# Side-chain edits in a nanobody designed against a CVNH domain protein

The target was a CVNH domain protein from Ceratobasidium sp. AG-Ba.

Target sequence: MSFSRNSRNIHLEGDATLVAECERAGGRGFANSTLNLNTCLGNIDGSFKWGQTDYSLTALNVRLEGTVLKARLQRAESAAEFKESQVNLDDHIENHNGQLRYTP

Starting nanobody (VHH), numbered sequentially along the chain: QVQLQESGGGLVQPGGSLRLSCIASGRTSSLYAMGWFRQVPGKERTFVSGINLDTGNAYYVNSVKGRFTISRDRAKNTVYLQMNSLKPEDTAVYYCAAKPRNGQYDYWGQGTQVTVSS

Computed backbone of the complex, before any changes:
Amino acid sequence: MSFSRNSRNIHLEGDATLVAECERAGGRGFANSTLNLNTCLGNIDGSFKWGQTDYSLTALNVRLEGTVLKARLQRAESAAEFKESQVNLDDHIENHNGQLRYTP
Amino acid sequence: QVQLQESGGGLVQPGGSLRLSCIASGRTSSLYAMGWFRQVPGKERTFVSGINLDTGNAYYVNSVKGRFTISRDRAKNTVYLQMNSLKPEDTAVYYCAAKPRNGQYDYWGQGTQVTVSS
């Protein structure tokens, strides 16, 4: 289940740490949770790629707008070029009993 | 709070090799990554290679893949860039940079010149 449906205060710390207050199963309150997005997102030629790592190594102007992560990502095909790119974190991030979790 | 010092630049013929080093000092435990950027006069600084200091995962732009190798020595707070099969288009000032876990590339060295010419 997409994490945003039962999480609040969703934000990014630094370039890669997703932070949220995530509702526990059974409505038993909220837990503070973080997820290092560098463990599950990469940059392939200027585009975010789930299942890869360390997108922030080659990223500029990283920010989170709602659940959409945005950045300028270095192109592999041209060292002088960056591509404005985005990915919706709801596509693969879930709240599992109060904990943020990447699901392939 | 983090200082970076590059070394290893110089003049080399096409096809030659150089090894750049970057030593980090200060609050180095806060660092997530270190990397190399390069700049040709009149152009913006561009990414070359970077390494996750915790895992050793390395990234390269395509123009250097297979020729350059980034590595780290965690105990010495040092990263290296082994540059092989150098080409004239690799001529640039190379900058070491470091990225804290909760920040941007905030720390930069002064740069070291690499010149590839006959």

All structures and outcomes described here were predicted by computation, and none was measured in an experiment.

## 1. Candidate G50F

The first edit, G50F, placed a phenyl ring in CDR2 of the binder, where glycine had made no consistent contact with the target. Predicted binding was essentially unchanged, and the starting design remained the parent. F50 rested against target L57, and binder F47 reached target L60 and F82, but binder Y59 lost its hydrogen bonds to target T53 and D54. The added packing may have roughly offset the lost polar contacts.

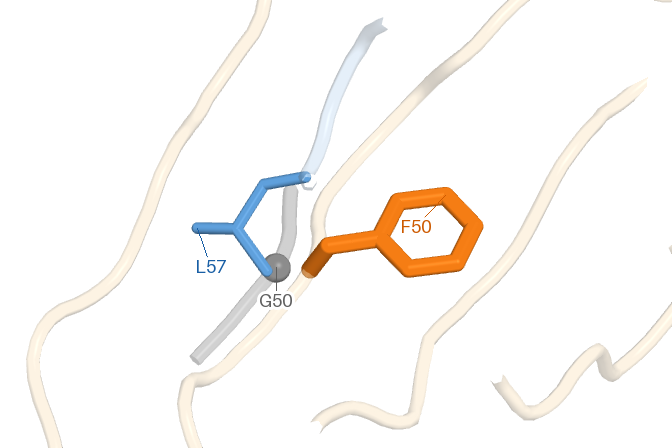
G50F beside target L57, with the old side chain in gray, the new one in orange and the target in blue. Only one of the repeated predictions is pictured each time, with dashes for its possible hydrogen bonds; the text counts only contacts that most of the models share.

## 2. Candidate G50Y

G50Y replaced the same glycine, which had no steady partner, with tyrosine. Predicted affinity was lower, and the edit was dropped. The complex could not be modelled with confidence, so no contacts explained the result. One possibility was that the hydroxyl, which phenylalanine lacks, was poorly accommodated near the nonpolar target L57.

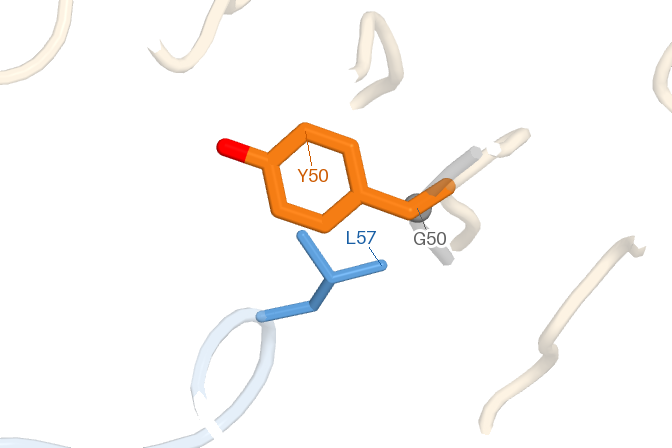
G50Y, shown with target L57.

## 3. Candidate N52Q

Binder N52, in CDR2, lay against target D54 and formed a hydrogen bond with it. N52Q kept the amide but extended it by one methylene group. The predicted effect was negative, and the parent was retained. No reliable binding pose emerged, although the result suggested that the bond to target D54 depended on the shorter reach of asparagine.

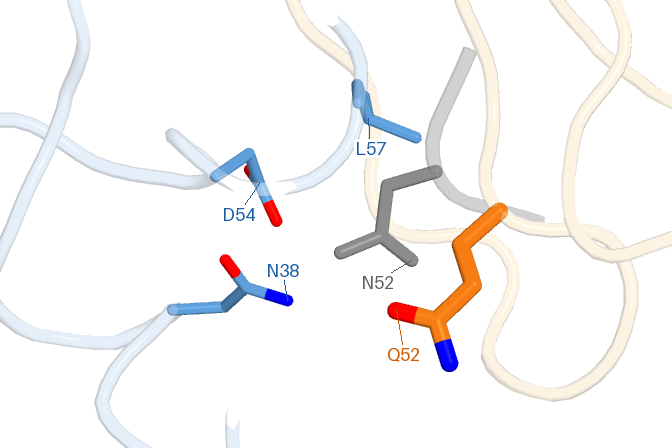
N52Q among target N38, D54 and L57.

## 4. Candidate N102Q

N102Q made the same extension in CDR3, where the binder's asparagine was hydrogen-bonded to target T17. Predicted binding was improved, and this candidate became the parent. Q102 gave up that bond and settled against target G14. Elsewhere, binder N57 gained a hydrogen bond to target D54 as binder Y59 lost one, and binder N62 packed against target E77. The longer side chain probably fitted better over the backbone that a glycine leaves exposed, though the distant adjustments may also have contributed.

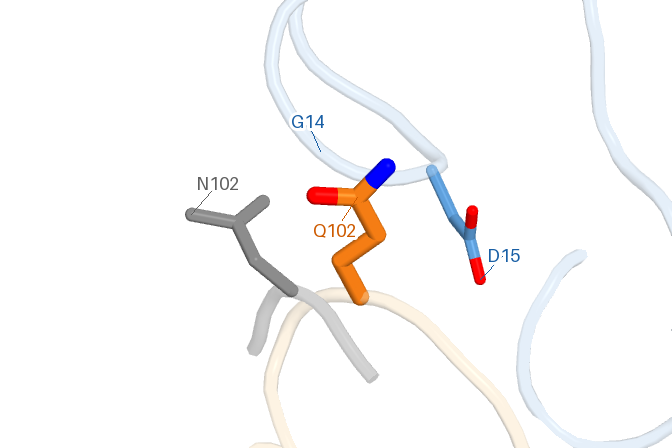
N102Q with target G14 and D15, the old binder superimposed on the new pose.

## 5. Candidate G50F in the N102Q background

G50F was next applied to the parent carrying Q102, in which binder G50 only grazed target L57. Predicted affinity was much lower, and glycine was kept. F50 also made only marginal contact with L57, while binder T46 and F47 gained contacts with target A79, L60 and Q74. These gains did not explain the loss, but the contrast with the first candidate showed that an edit tolerated in one background could be costly in another.

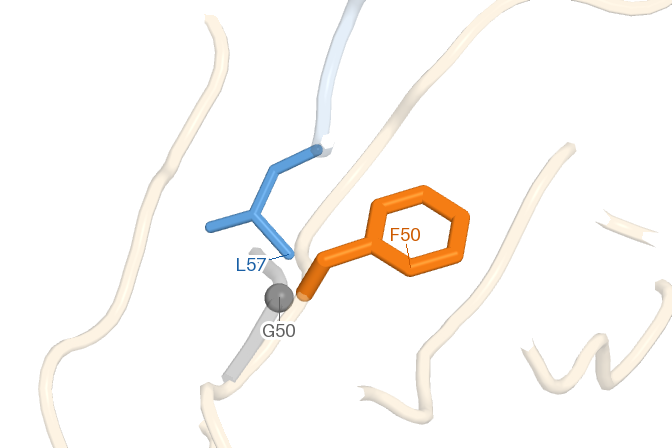
G50F in the N102Q background, next to target L57.

## 6. Candidate Q102H

Q102H put an imidazole ring in place of the CDR3 glutamine that lay against target G14. Predicted binding was reduced, so Q102 stayed. The histidine packed against target T17, the partner of the original asparagine. Of the three residues tried here, only glutamine packed against G14, suggesting that its length and flexibility suited that loop.

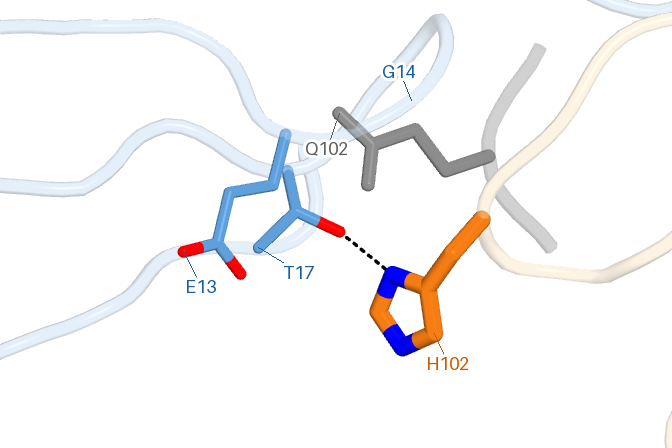
Q102H with target E13, G14 and T17, the old binder superimposed on the new pose.

## 7. Candidate Y32N

In CDR1, binder Y32 packed against target N38 and L57 and formed a hydrogen bond with target D54. Y32N exchanged it for a small polar residue. The predicted effect was strongly negative, and the candidate was set aside. Its placement on the target was uncertain. Asparagine can form hydrogen bonds, but it was probably too short to replace either the ring's packing or the bond at its tip.

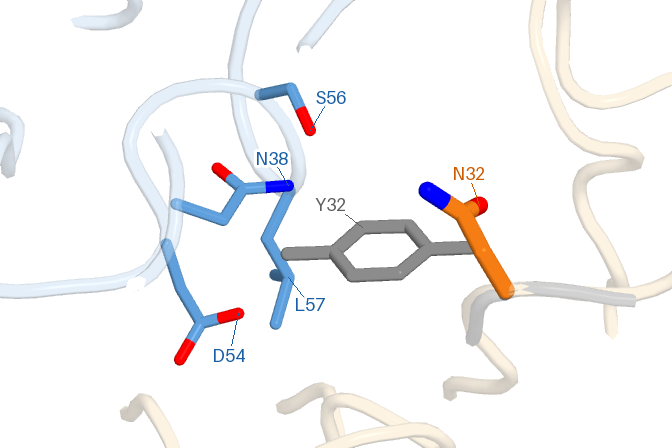
Y32N overlaid on the parent's pose, with target N38, D54, S56 and L57.

## 8. Candidate Y32I

Y32I substituted a branched hydrocarbon for the same tyrosine, the partner of target N38, D54 and L57. Predicted binding was greatly reduced, and Y32 was retained. Again there was no dependable pose. Neither a small amide nor a nonpolar side chain had sufficed, which implied that the site favored tyrosine's combination of reach, flat surface and hydroxyl.

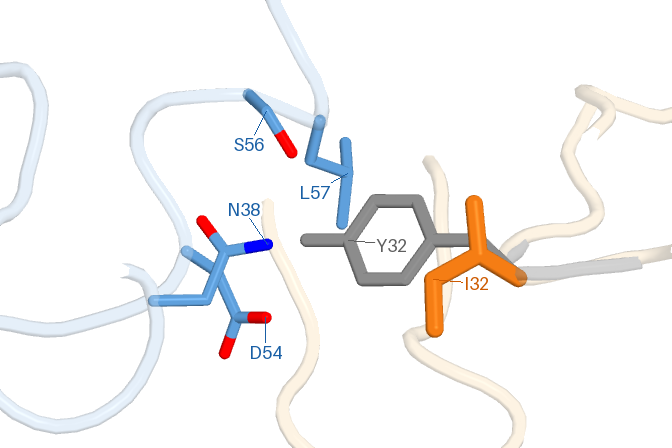
Y32I overlaid on the parent's pose, with target N38, D54, S56 and L57.

## 9. Candidate G103E

Binder G103, in CDR3, made only glancing contact with target D15. G103E introduced an acidic side chain there. Predicted affinity was far lower, and the edit was discarded. With no trustworthy model of the complex, the cause remained open. The loop may have lacked room for a side chain, or needed a backbone conformation that glycine adopts most easily.

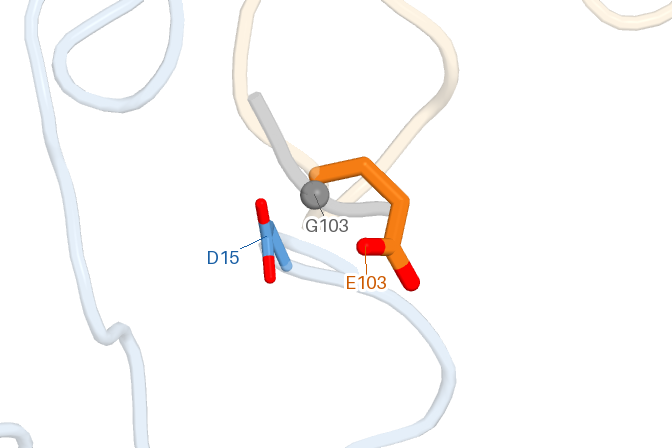
G103E overlaid on the parent's pose, near target D15.

## 10. Candidate Y59F

Y59F removed the hydroxyl from a CDR2 tyrosine that, in this parent, leaned on target T58. The predicted effect was positive, and the edit was carried forward with N102Q. F59 kept the contact with T58 and added target Q74 and A76. Because the tyrosine no longer made the hydrogen bonds seen in the starting design, losing its hydroxyl probably cost little and let the ring sit more closely.

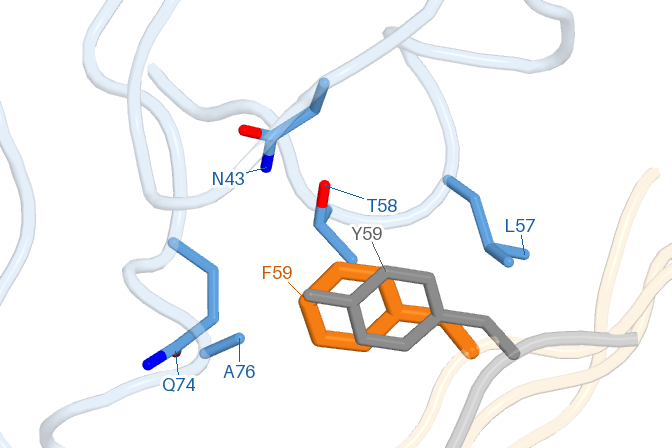
Y59F among target N43, L57, T58, Q74 and A76.

## 11. Candidate Q104W

Binder Q104, in CDR3, brushed target D15, A59, L60 and N61 without engaging any of them firmly. Q104W replaced its amide with an indole. Predicted binding was greatly improved, making this candidate the parent.

W104 packed against target T58, A59, L60 and F82. Nearby, binder K99 gained a hydrogen bond to the backbone of target S56, binder R101 formed a backbone-to-backbone bond with target D15, and binder Q102 also came to rest on D15. The broad ring probably buried a largely nonpolar patch that glutamine had left unused, and may have steadied the rest of CDR3.

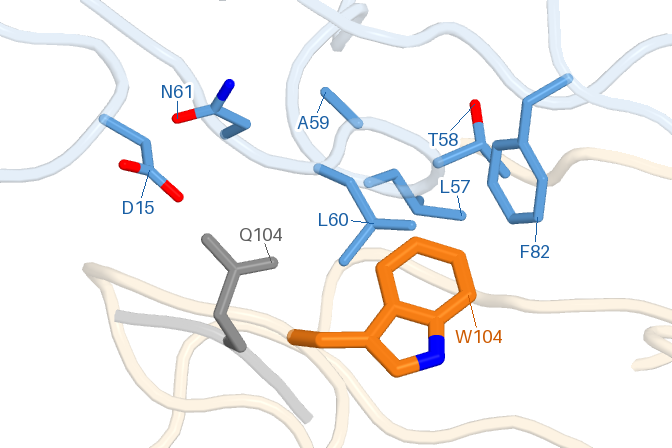
Q104W with target D15, T58, A59, L60, F82 and neighboring residues.

## 12. Candidate N52I

N52I placed a nonpolar residue of similar size at the CDR2 position that touched and hydrogen-bonded to target D54. Predicted affinity was much lower, and the parent was kept. The candidate could not be positioned reliably. Isoleucine's side chain cannot donate a hydrogen bond to a carboxylate, so this result and N52Q together suggested a need for both polarity and the appropriate length.

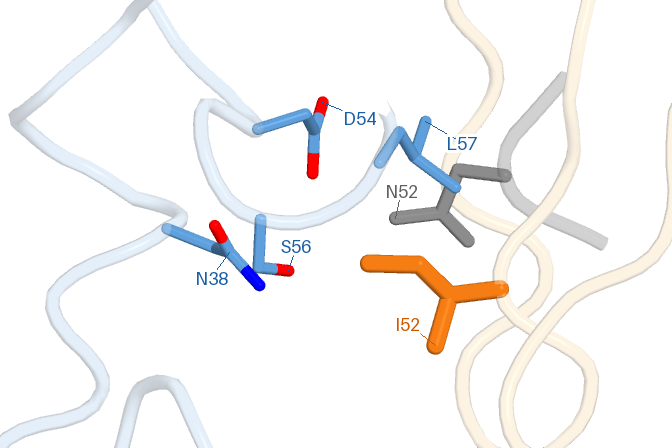
N52I among target N38, D54, S56 and L57.

## 13. Candidate I51W

I51W enlarged a CDR2 residue that scarcely reached target L57. The predicted effect was large and negative, so I51 remained. Tryptophan made no better contact with L57. Binder N52, D54 and T55 gained contacts with target L57, N36 and N38, respectively, but binder Y32 lost its packing against target L57 and its hydrogen bonds to target N38 and D54. The extra bulk appeared to rearrange CDR2 at the expense of CDR1.

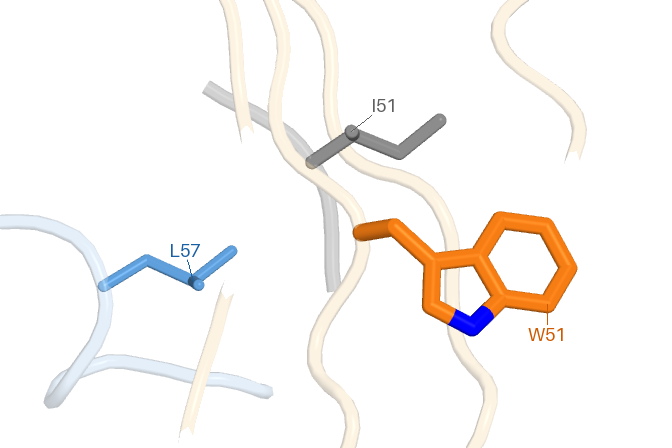
I51W, shown with target L57.

## 14. Candidate G103D

In the parent carrying W104, the backbone of binder G103 formed a hydrogen bond with target D15. G103D added a short acidic side chain at this point. Predicted binding was sharply reduced, and the edit was not adopted. No convincing pose was obtained. As with glutamate, the side chain may have crowded or distorted the loop where it approached D15.

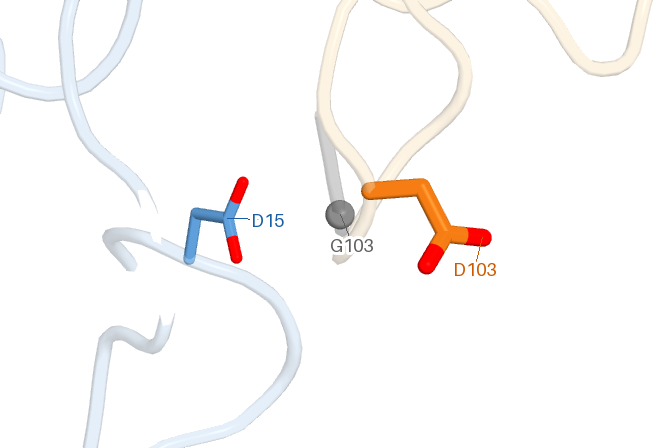
G103D beside target D15.

## 15. Candidate K99Q

Binder K99, in CDR3, formed a salt bridge with target D15, bonded to the backbone of target S56 and lay against target L57. K99Q replaced it with a neutral amide. Predicted affinity was far lower, and lysine was retained. Q99 preserved the S56 and L57 contacts but not the salt bridge, which pointed to the charge pair as the likely cause. Packing also changed elsewhere, however: binder F59 moved from target T58 to D54 and L57, and binder T46 and N62 each lost a contact.

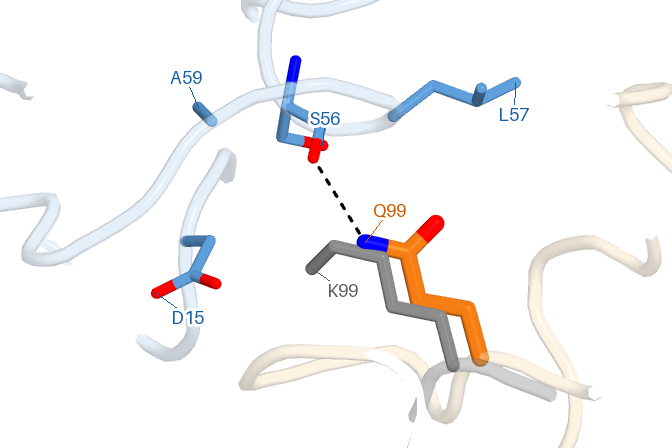
K99Q among target D15, S56, L57 and A59.

## 16. Candidate G103R

G103R introduced a positive charge at the CDR3 glycine whose backbone bonded to target D15. The predicted effect was strongly negative, leaving the parent in place. Arginine did not pair with D15 and only skimmed target A59 and L60. The binder shifted on the target, and although some new contacts formed, its Y32 lost those with target D54 and L57. Since acidic and basic residues had both fared badly, the loss of glycine was a likelier explanation than charge.

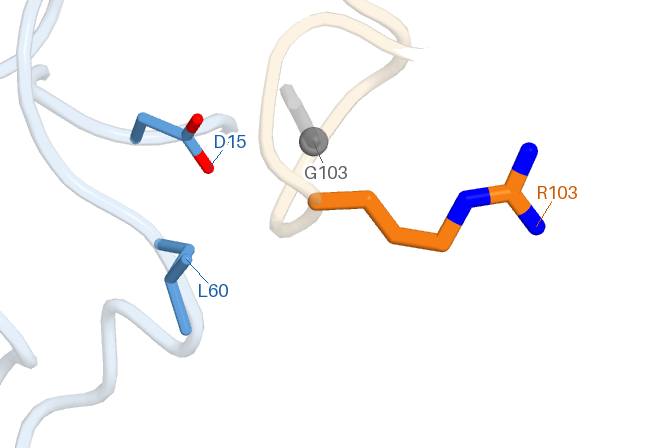
G103R with target D15 and L60.

## 17. Candidate Y105R

Binder Y105, in CDR3, was hydrogen-bonded to the backbone of target L57. Y105R exchanged it for a flexible, charged hydrogen-bond donor. Predicted binding was greatly reduced, and tyrosine stayed. The modelled complex was too uncertain to interpret, but the rigid ring may have positioned the bond in a way that arginine could not.

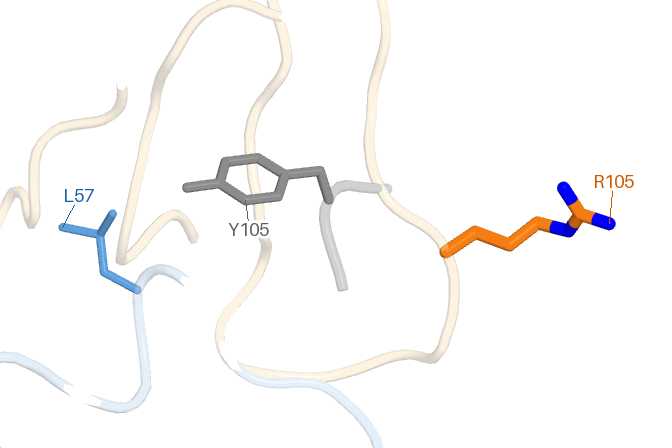
Y105R overlaid on the parent's pose, near target L57.

## 18. Candidate W104V

W104V put a small nonpolar residue in place of the CDR3 tryptophan that covered target T58, A59, L60 and F82. Predicted affinity was much lower, and W104 was kept. Valine made no lasting contact with the target. Binder R101 and Q102 also lost their contacts with target D15, and binder K99 no longer packed against target L57. Nonpolar character alone therefore seemed insufficient without the size to span the patch.

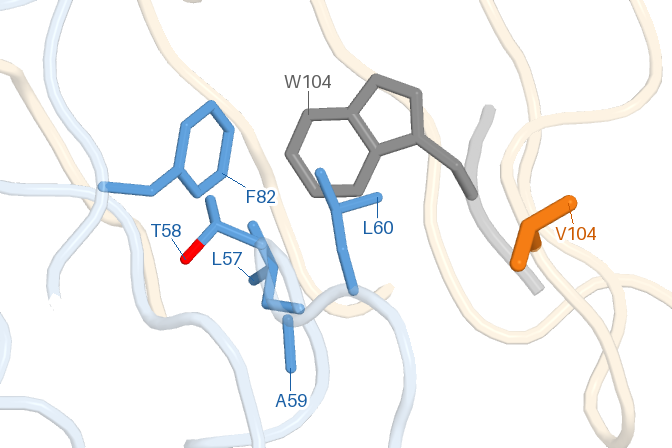
W104V among target L57, T58, A59, L60 and F82.

## The final design and the preferences of the target

The best design combined Y59F, N102Q and Q104W. Its predicted affinity was far higher than that of the starting nanobody, and its interface was modelled with confidence.

Final sequence: QVQLQESGGGLVQPGGSLRLSCIASGRTSSLYAMGWFRQVPGKERTFVSGINLDTGNAFYVNSVKGRFTISRDRAKNTVYLQMNSLKPEDTAVYYCAAKPRQGWYDYWGQGTQVTVSS

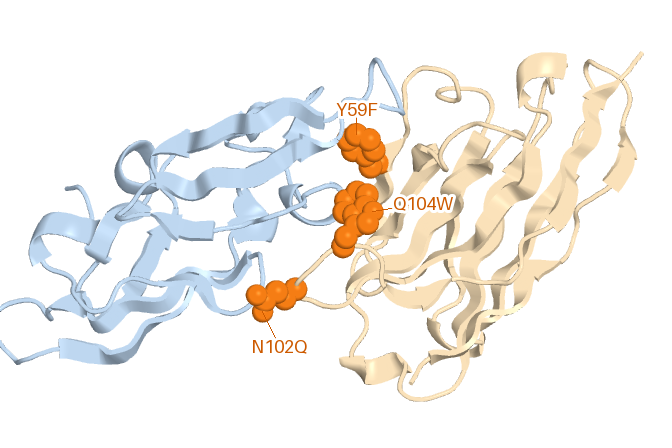
The final complex, with the target in pale blue, the binder in pale orange and the side chains from Y59F, N102Q and Q104W as orange spheres.

The predictions favored aromatic packing around target T58, with a large ring at binder position 104 extending over target A59, L60 and F82, and phenylalanine at binder position 59 reaching target Q74 and A76. They also favored precise partners for two target aspartates. D15 was met by a positive charge at binder position 99 and by the CDR3 backbone, with glutamine preferred at 102 and glycine at 103. D54 was met by tyrosine at binder position 32 and the short amide of asparagine at 52. Tyrosine was preferred at binder position 105, bonded to the backbone of target L57. Binder N57 and framework residues T46, F47, V61 and N62 completed the modelled interface, but were never edited.

The predictions disfavored added bulk at binder positions 50 and 51, a longer or nonpolar residue at 52, loss of the charge at 99, and every side chain tried at 103. Each replacement of Y32, W104 or Y105 with a nonaromatic residue carried a large predicted cost.